Client: My target is a transcriptional repressor from Chloroflexota, possibly just one domain of it: MSCHLPLLATLHAQGLRRTPQRTVIVEQLCHNRGHLTAERVFRLASRHLPALNIATVYRTLETLRAAQVVTAFVTPDGLTEYELRRPEVRHHHLRCRRCGGEWVLPGPPVERLRSQIVNAHQFHPDLDHLVLTGLCAKCAGGATPRSTQAG

The starting design is a 67-residue minibinder: MIELIRLFMRGYRDDPGESVEDDVRSFMRVERVRLRGLRPEVLRGLRRLARDDADARVFLRLFERSQ

In silico complex, binder last:
């Protein structure tokens, strides 16, 4: 849709020519909601362009991240995921490292954290898109392994 | 992970005119957490590949310095 044309313009401004490969990559970011790894983007885009170069995927995603049009964050498994930056919605996330569940962390708790850090350390943290990894209520409270016999 | 690195290196060989070092740096930035967690395995694999592969030598040089 129209989302991919501004992304291609951003890439061009950063010195990356508009190519069929980059077009398909940015289309996947626009058409697939949520968070995508570089490998997932590669897999999705390869459906449309089988000769796609995975190095182009890495270059494109990092150029978009450096230009601040995508946000990158690390999952509990150590994977980097990307999401189109949506400046009209400022929100933060909680992610369960066991089940992968995700919840919105509202702004007020994050603002209190910012104030505490400024007061205690005179440090002004950048808390534009915070992802906190931990355990959800289900995984923290209900996941006691059943004892099984050892045969 | 070494298999993903092989796929990545095959990709940039097929796309002449791109900055190999910038491509490797982008890959390392994206995969930094997994690469750190697998550092001995990755170093071992890259050193083996670098014996006969100039692109693997570039990757190895940049990876050793990335700590």
């Amino acid at each position: 849709m129209s989302c991919h044309l501004p992304l291609l313009a951003t890439l061009h401004a950063q010195g990356l020519r508009r190519t069929p490969q980059r077009t398909v990559i940015v289309e996947q970011l626009c058409h697939n909601r949520g968070h995508l790894t570089a490998e997932r983007v590669f897999r999705l885009a390869s459906r449309h362009l089988p000769a796609l170069n995975i190095a182009t995927v890495y270059r494109t995603l990092e150029t978009l991240r450096a230009a601040q049009v995508v946000t990158a964050f690390v999952t509990p498994d150590g994977l980097t995921e990307y999401e189109l930056r949506r400046p009209e919605v400022r929100h933060h996330h909680l992610r369960c490292r066991r089940c992968g569940g995700e919840w919105v962390l509202p702004g007020p708790p994050v603002e209190r954290l910012r104030s505490q850090i400024v007061n205690a350390h005179q440090f002004h943290p950048d808390l534009d898109h915070l992802v906190l990894t931990g355990l959800c209520a289900k995984c923290a409270g209900g996941a006691t392994p059943r004892s099984t016999q050892a045969g | 992970m070494i298999e993903l690195i092989r796929l990545f290196m095959r990709g940039y060989r097929d796309d002449p005119g791109e900055s190999v070092e910038d491509d490797v740096r982008s890959f390392m930035r994206v995969e930094r957490v997994r690469l750190r967690g697998l550092r001995p395995e990755v170093l071992r694999g890259l050193r083996r590949l670098a014996r006969d592969d100039a692109d693997a030598r570039v990757f190895l040089r940049l990876f050793e310095r990335s700590q």

Where does it sit?

Consultant: It covers the target's helical residues E39, F42, I54, A55, T56, Y58, R59 and E62, loop residue N53, and strand residues V74, G78, L79, T80 and Y82. The binder's first helix lies against F42, I54 and A55, its second runs past Y58, R59 and E62 toward the strands, and the connecting loop approaches R59. Every verdict on binding comes from a predicted interface, so structures and outcomes alike are computed, not measured.

Client: Let's compare each mutant with the best design so far, called the template. What about Y12->V? This first-helix tyrosine only grazes the target's N53 and A55.

Consultant: The swap is predicted to be beneficial, and this mutant becomes the template. Valine just brushes A55. The large ring may be unnecessary here, but the contacts don't explain the gain.

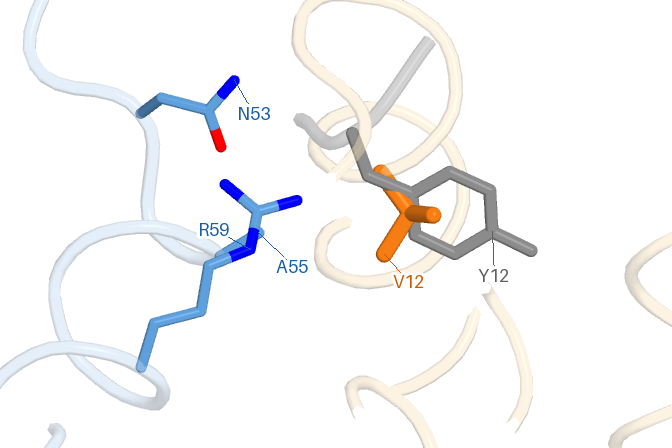
Y12->V beside the target's N53, A55 and R59, with the old side chain gray, the new one orange and target residues blue. Each close-up shows one of several predicted models, with close polar atoms joined by dashes; the text goes by what most predictions agree on, which may be fewer bonds.

Client: In the second helix, D23 forms a salt bridge with the target's R59. What does D23->W do?

Consultant: It is predicted to be neutral, so the template stays. Tryptophan rests against the target's A55, T56 and R59, while the binder's S26 gains packing and a hydrogen bond with R59. These contacts may roughly repay the lost salt bridge.

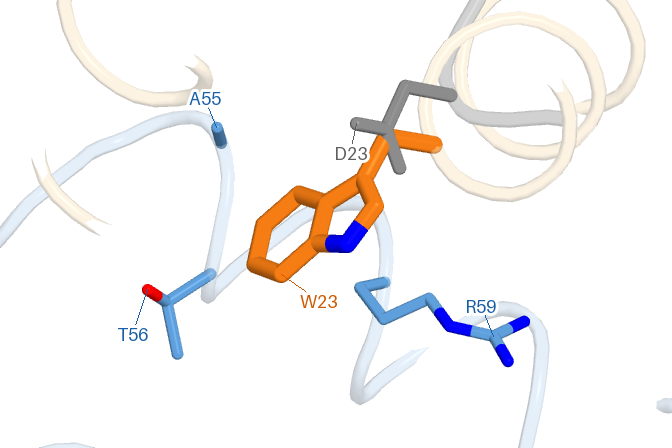
D23->W with the target's A55, T56 and R59.

Client: F27, on the same helix, lies against the target's Y58. How does F27->Y fare?

Consultant: The predicted effect is negative. Tyrosine still meets Y58, so the added hydroxyl is the likely problem, perhaps because a polar group is costly to bury without a partner.

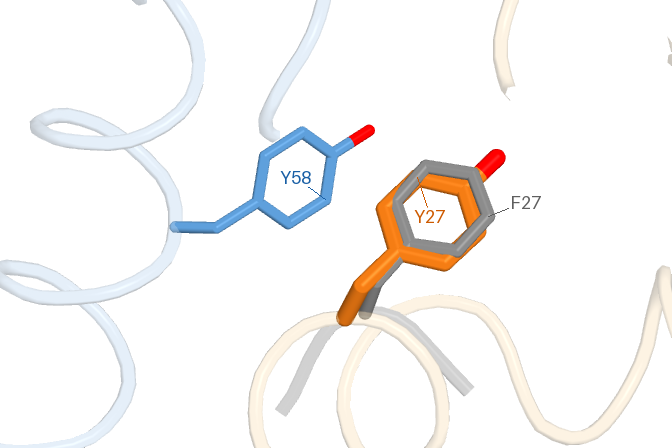
F27->Y next to the target's Y58.

Client: And E31->V? This second-helix glutamate leans on the target's Y58 and hydrogen-bonds to it, but sits near the like charge of the target's E39.

Consultant: That is computed to be strongly unfavorable. Valine hardly reaches either residue and cannot make the hydrogen bond. The interaction with Y58 seems to be worth more than any relief from repulsion.

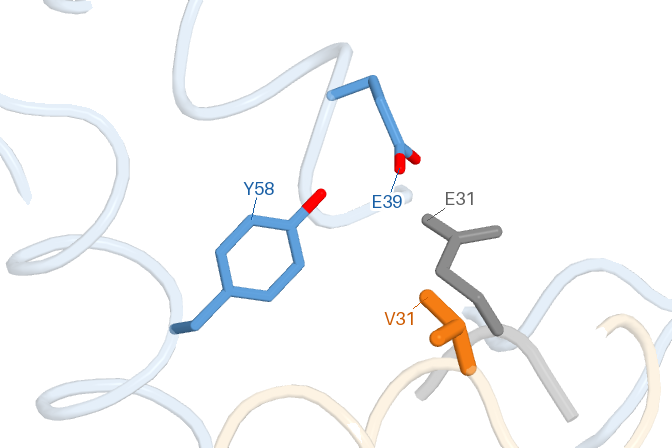
E31->V with the target's E39 and Y58.

Client: R29, also in the second helix, contacts the target's E62 and lies near its positively charged R65. What happens with R29->D?

Consultant: The predicted effect is positive, and the swap joins V12 in the template. Aspartate has no lasting contact with the target. The gain may come from removing a positive charge near R65, even at the price of the E62 contact.

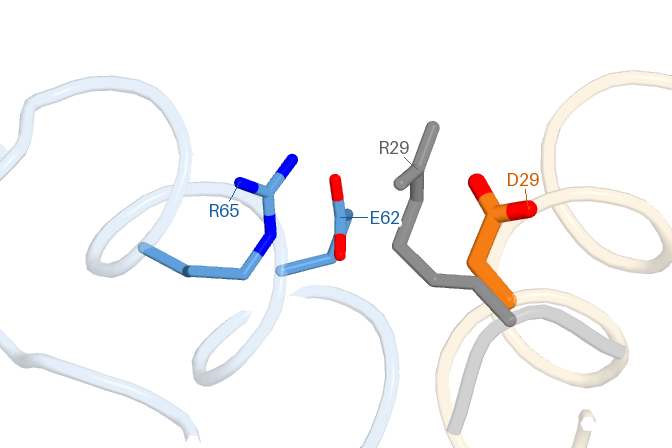
R29->D with the target's E62 and R65.

Client: Back in the first helix, L4 rests on the target's E39. What about L4->F?

Consultant: It is predicted to be strongly deleterious. Phenylalanine reaches the target's I54 and Y58 as well as E39, and the binder's D15 gains a salt bridge to R59. Those additions don't explain the loss, though the ring could be crowding a space that suits leucine.

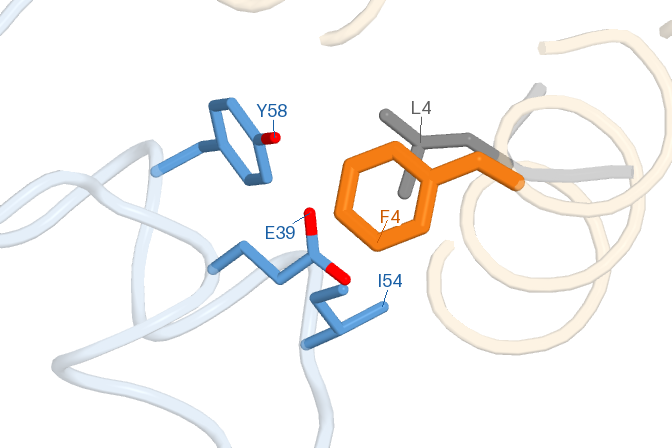
L4->F among the target's E39, I54 and Y58.

Client: P16 in the binder's loop only skims the target's R59. How does P16->E come out?

Consultant: It is computed to be unfavorable. Glutamate forms a salt bridge with the target's R17 and touches T19, but the backbone hydrogen bonds from binder G11 to target N53 and from binder D15 to target R59 disappear. Proline's rigidity probably helps hold the arrangement that allows them.

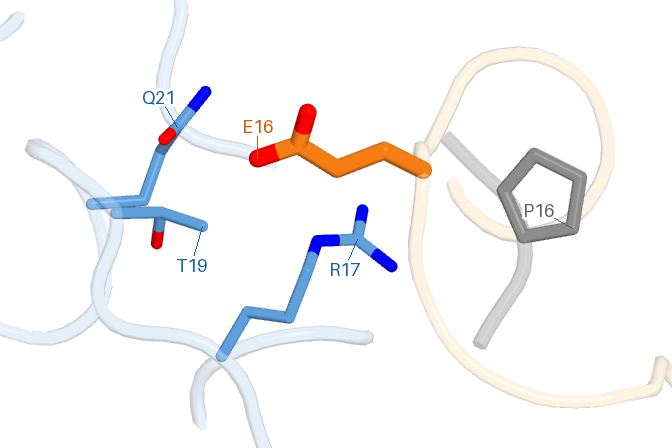
P16->E near the target's R17, T19 and Q21, with the old binder laid onto the new pose.

Client: Its loop neighbor D15 makes that backbone hydrogen bond to the target's R59. What does D15->L give?

Consultant: A negative predicted effect. Leucine settles against the target's N53 and A55, and the bond to R59 is gone. A bulky, greasy side chain may suit this polar spot poorly in the current template.

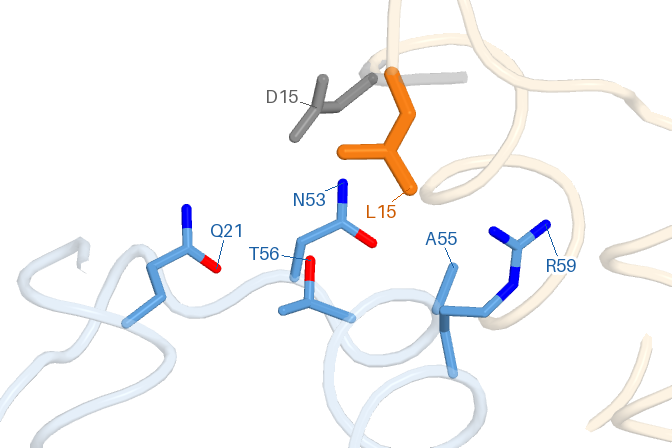
D15->L with the target's Q21, N53, A55, T56 and R59.

Client: G11, in the first helix, has a backbone hydrogen bond to the target's N53. What about G11->Q?

Consultant: This mutant is computed to be highly unfavorable. The bond survives, and glutamine adds packing against the target's N53 and I54, plus a hydrogen bond to the I54 backbone. The contacts alone don't account for the result. Possibly glycine lets the helix approach more comfortably than a long side chain can.

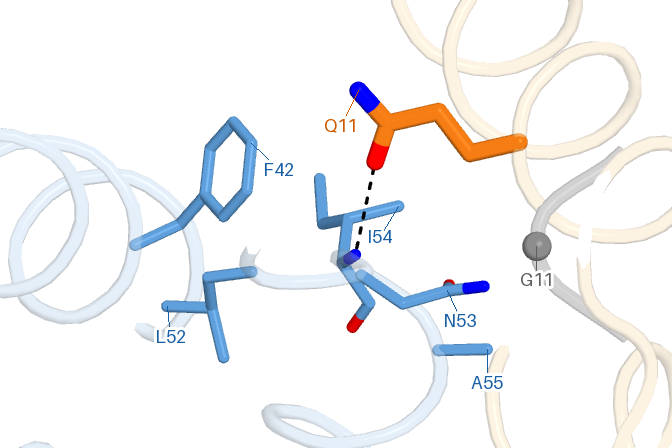
G11->Q with the target's F42, L52, N53, I54 and A55.

Client: Suppose the loop takes D15->N, where aspartate's backbone bonds to the target's R59?

Consultant: The prediction is neutral, and the template keeps aspartate. Asparagine preserves the bond, and the binder's V30 picks up contact with the target's E62. The negative charge at position 15 appears dispensable.

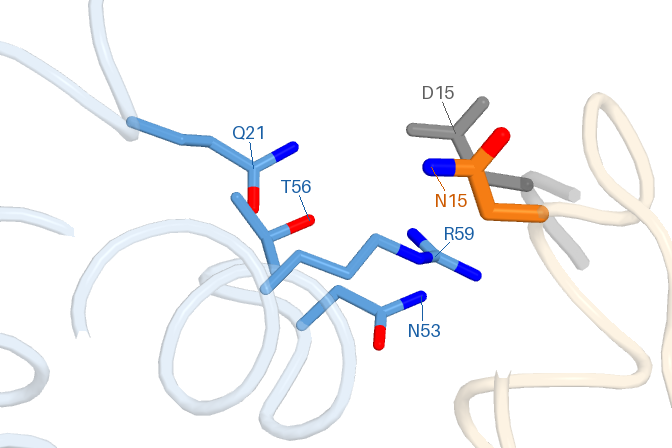
D15->N with the target's Q21, N53, T56 and R59.

Client: What of E31->M, replacing the glutamate that hydrogen-bonds to the target's Y58 close to E39?

Consultant: The predicted effect is strongly negative. The binder has no reliable placement on the target, so I can't describe new contacts. Methionine is much closer to glutamate in length than valine is, which suggests that this position needs the polar end group.

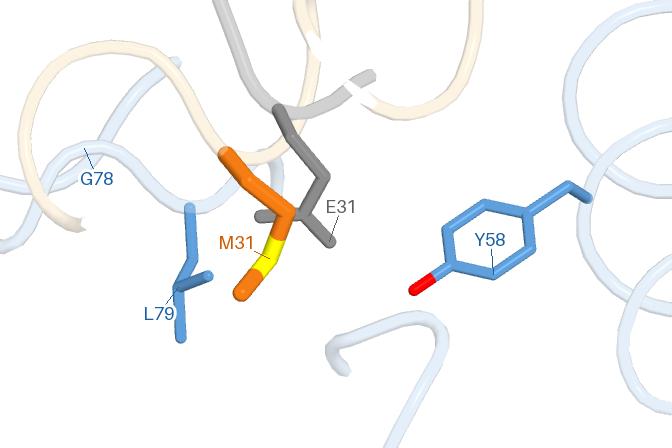
E31->M with the target's Y58, G78 and L79.

Client: And P16->D, at the loop proline that lightly touches the target's R59?

Consultant: That is predicted to be severely deleterious. Aspartate lies against R59 and forms a salt bridge with it, yet the binder's G11 and D15 again lose their backbone hydrogen bonds. Both acidic replacements gain a salt bridge and lose the same bonds, which supports a shaping role for proline.

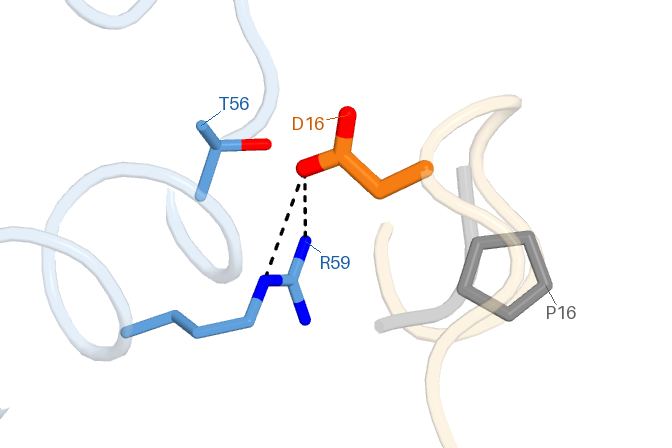
P16->D near the target's T56 and R59, with the old binder laid onto the new pose.

Client: The template's V12 sits just within reach of the target's N53, A55 and R59. How does V12->I compare?

Consultant: It is computed to be neutral, so valine stays. Isoleucine only brushes A55 and R59. Elsewhere, binder D15 gains a salt bridge to R59 and binder V30 meets E62, while binder V33 loses the target's V74. These shifts may cancel out.

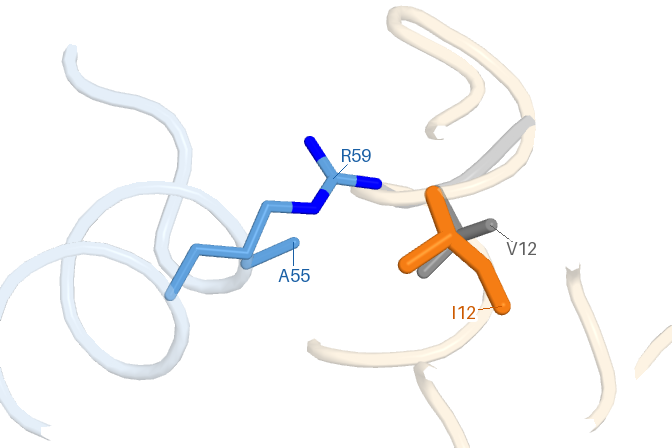
V12->I beside the target's A55 and R59.

Client: What about F27->L, at the second-helix ring that rests against the target's Y58?

Consultant: The predicted effect is large and negative. Leucine still touches Y58, but the binder's V33 loses contact with the target's V74. Taken with the tyrosine mutant, this suggests that the position favors a flat aromatic ring with no polar tip.

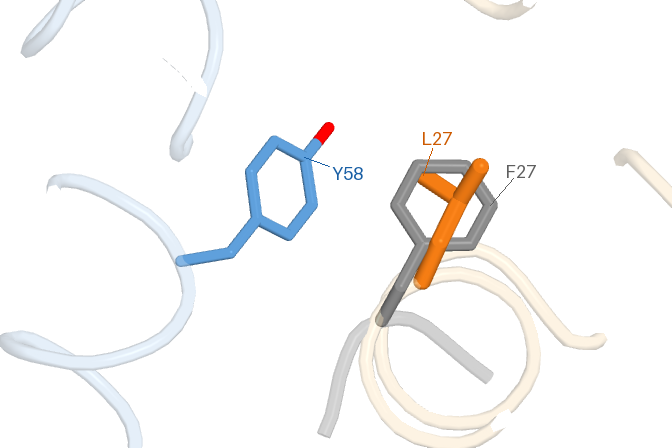
F27->L next to the target's Y58.

Client: Further along that helix, V33 sits against the target's V74 and G78. What does V33->E do?

Consultant: It is predicted to be neutral and isn't carried forward. Glutamate touches the same residues, probably using its carbon stem while the charged end stays in water.

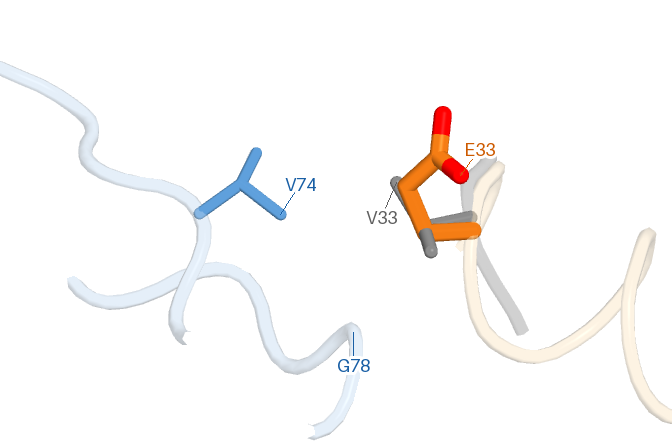
V33->E with the target's V74 and G78.

Client: How about D15->Y, at the loop residue whose backbone bonds to the target's R59?

Consultant: On this template it is computed to be unfavorable. Tyrosine retains the bond, so the contacts offer no explanation. As with leucine, bulk may be awkward here.

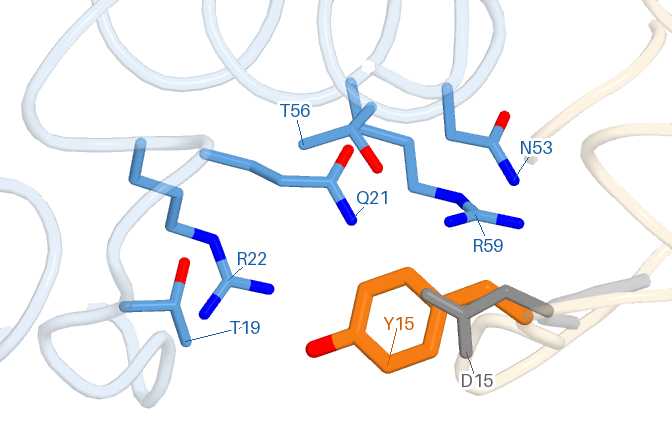
D15->Y with the target's T19, Q21, R22, N53, T56 and R59.

Client: S26, in the second helix, makes only glancing contact with the target's E62. What happens with S26->I?

Consultant: The swap is predicted to be strongly beneficial, and it enters the template alongside V12 and D29. Isoleucine fits against the target's Y58 and E62. It probably fills space that serine leaves open, extending the nonpolar surface that the binder's F8, F27 and V30 present to Y58.

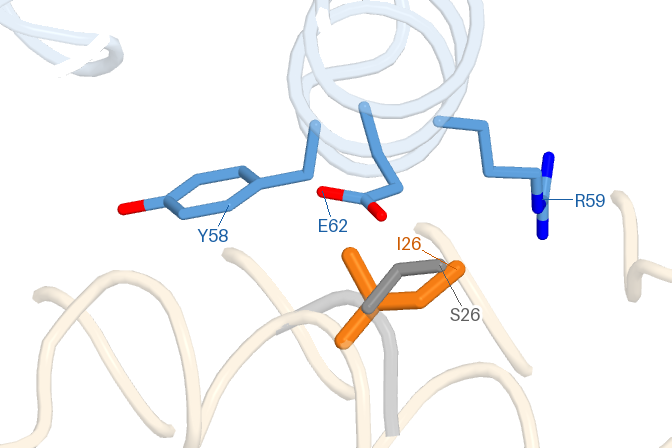
S26->I with the target's Y58, R59 and E62.

Client: With I26 in place, D15 still has its backbone bond to the target's R59. How does D15->Y fare now?

Consultant: Here the predicted effect is neutral, and the template is unchanged. Tyrosine again keeps the bond. Better packing at position 26 may make the loop's side chain matter less, so a swap's result can depend on the rest of the design.

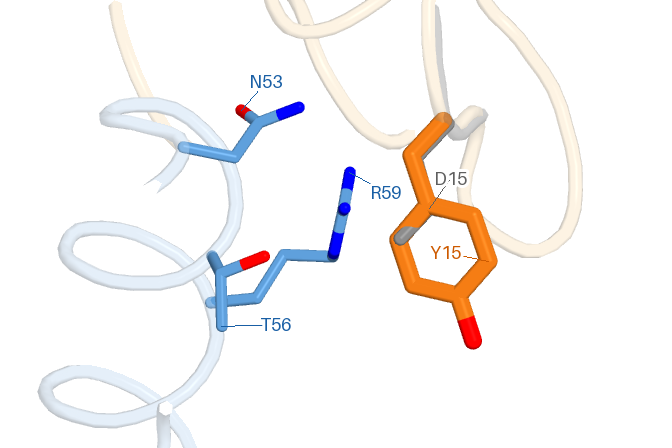
D15->Y with the target's N53, T56 and R59.

Client: And D15->S, starting from that same backbone contact with R59?

Consultant: It is computed to make no real difference, so aspartate remains. Serine holds the bond, and the binder's E31 gains packing against the target's Y58. That fits a position that works mainly through its backbone.

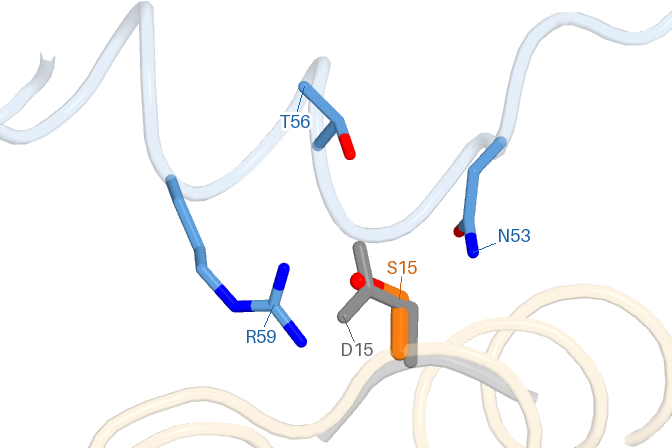
D15->S with the target's N53, T56 and R59.

Client: Which design is best overall?

Consultant: The one carrying Y12->V + R29->D + S26->I. It is predicted to be far more favorable than the start, and its interface is modelled with confidence. Its sequence is: MIELIRLFMRGVRDDPGESVEDDVRIFMDVERVRLRGLRPEVLRGLRRLARDDADARVFLRLFERSQ

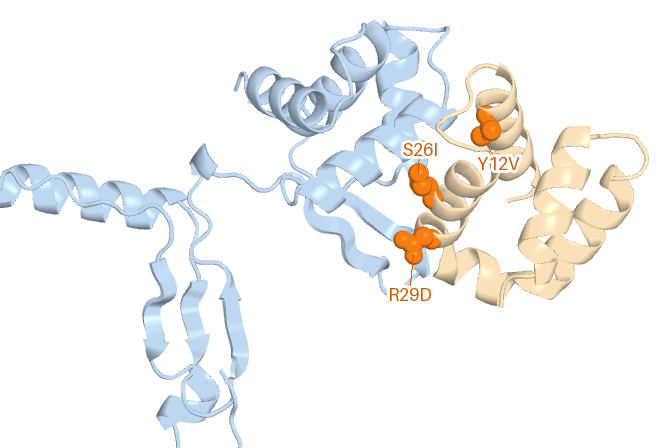
The whole final complex, with the target pale blue, the binder pale orange and the side chains from Y12->V + R29->D + S26->I as orange spheres.

Client: So what does this target want from a binder?

Consultant: The predictions favor well-fitted nonpolar packing around the target's Y58, with isoleucine at binder position 26, phenylalanine at 27, and glutamate at 31 supplying a hydrogen bond. The binder's F8 and V30 also meet Y58, L7 covers the target's F42 and I54, and R34 pairs with the target's E39, though no swap tests those positions. On the first helix and loop, the predictions favor leucine at 4, glycine at 11, valine or isoleucine at 12, and proline at 16. At 29, near the target's R65, they prefer aspartate to arginine.

There is some freedom elsewhere: position 23 accepts tryptophan, 33 accepts glutamate, and 15 accepts small polar residues, with bulky ones less dependable. The swaps to avoid are added bulk at 4 or 11, an acid at 16, tyrosine or leucine at 27, and a nonpolar residue at 31. Several of those add contacts and are still predicted to be deleterious, so a new contact seems useful only when it preserves the fit around it.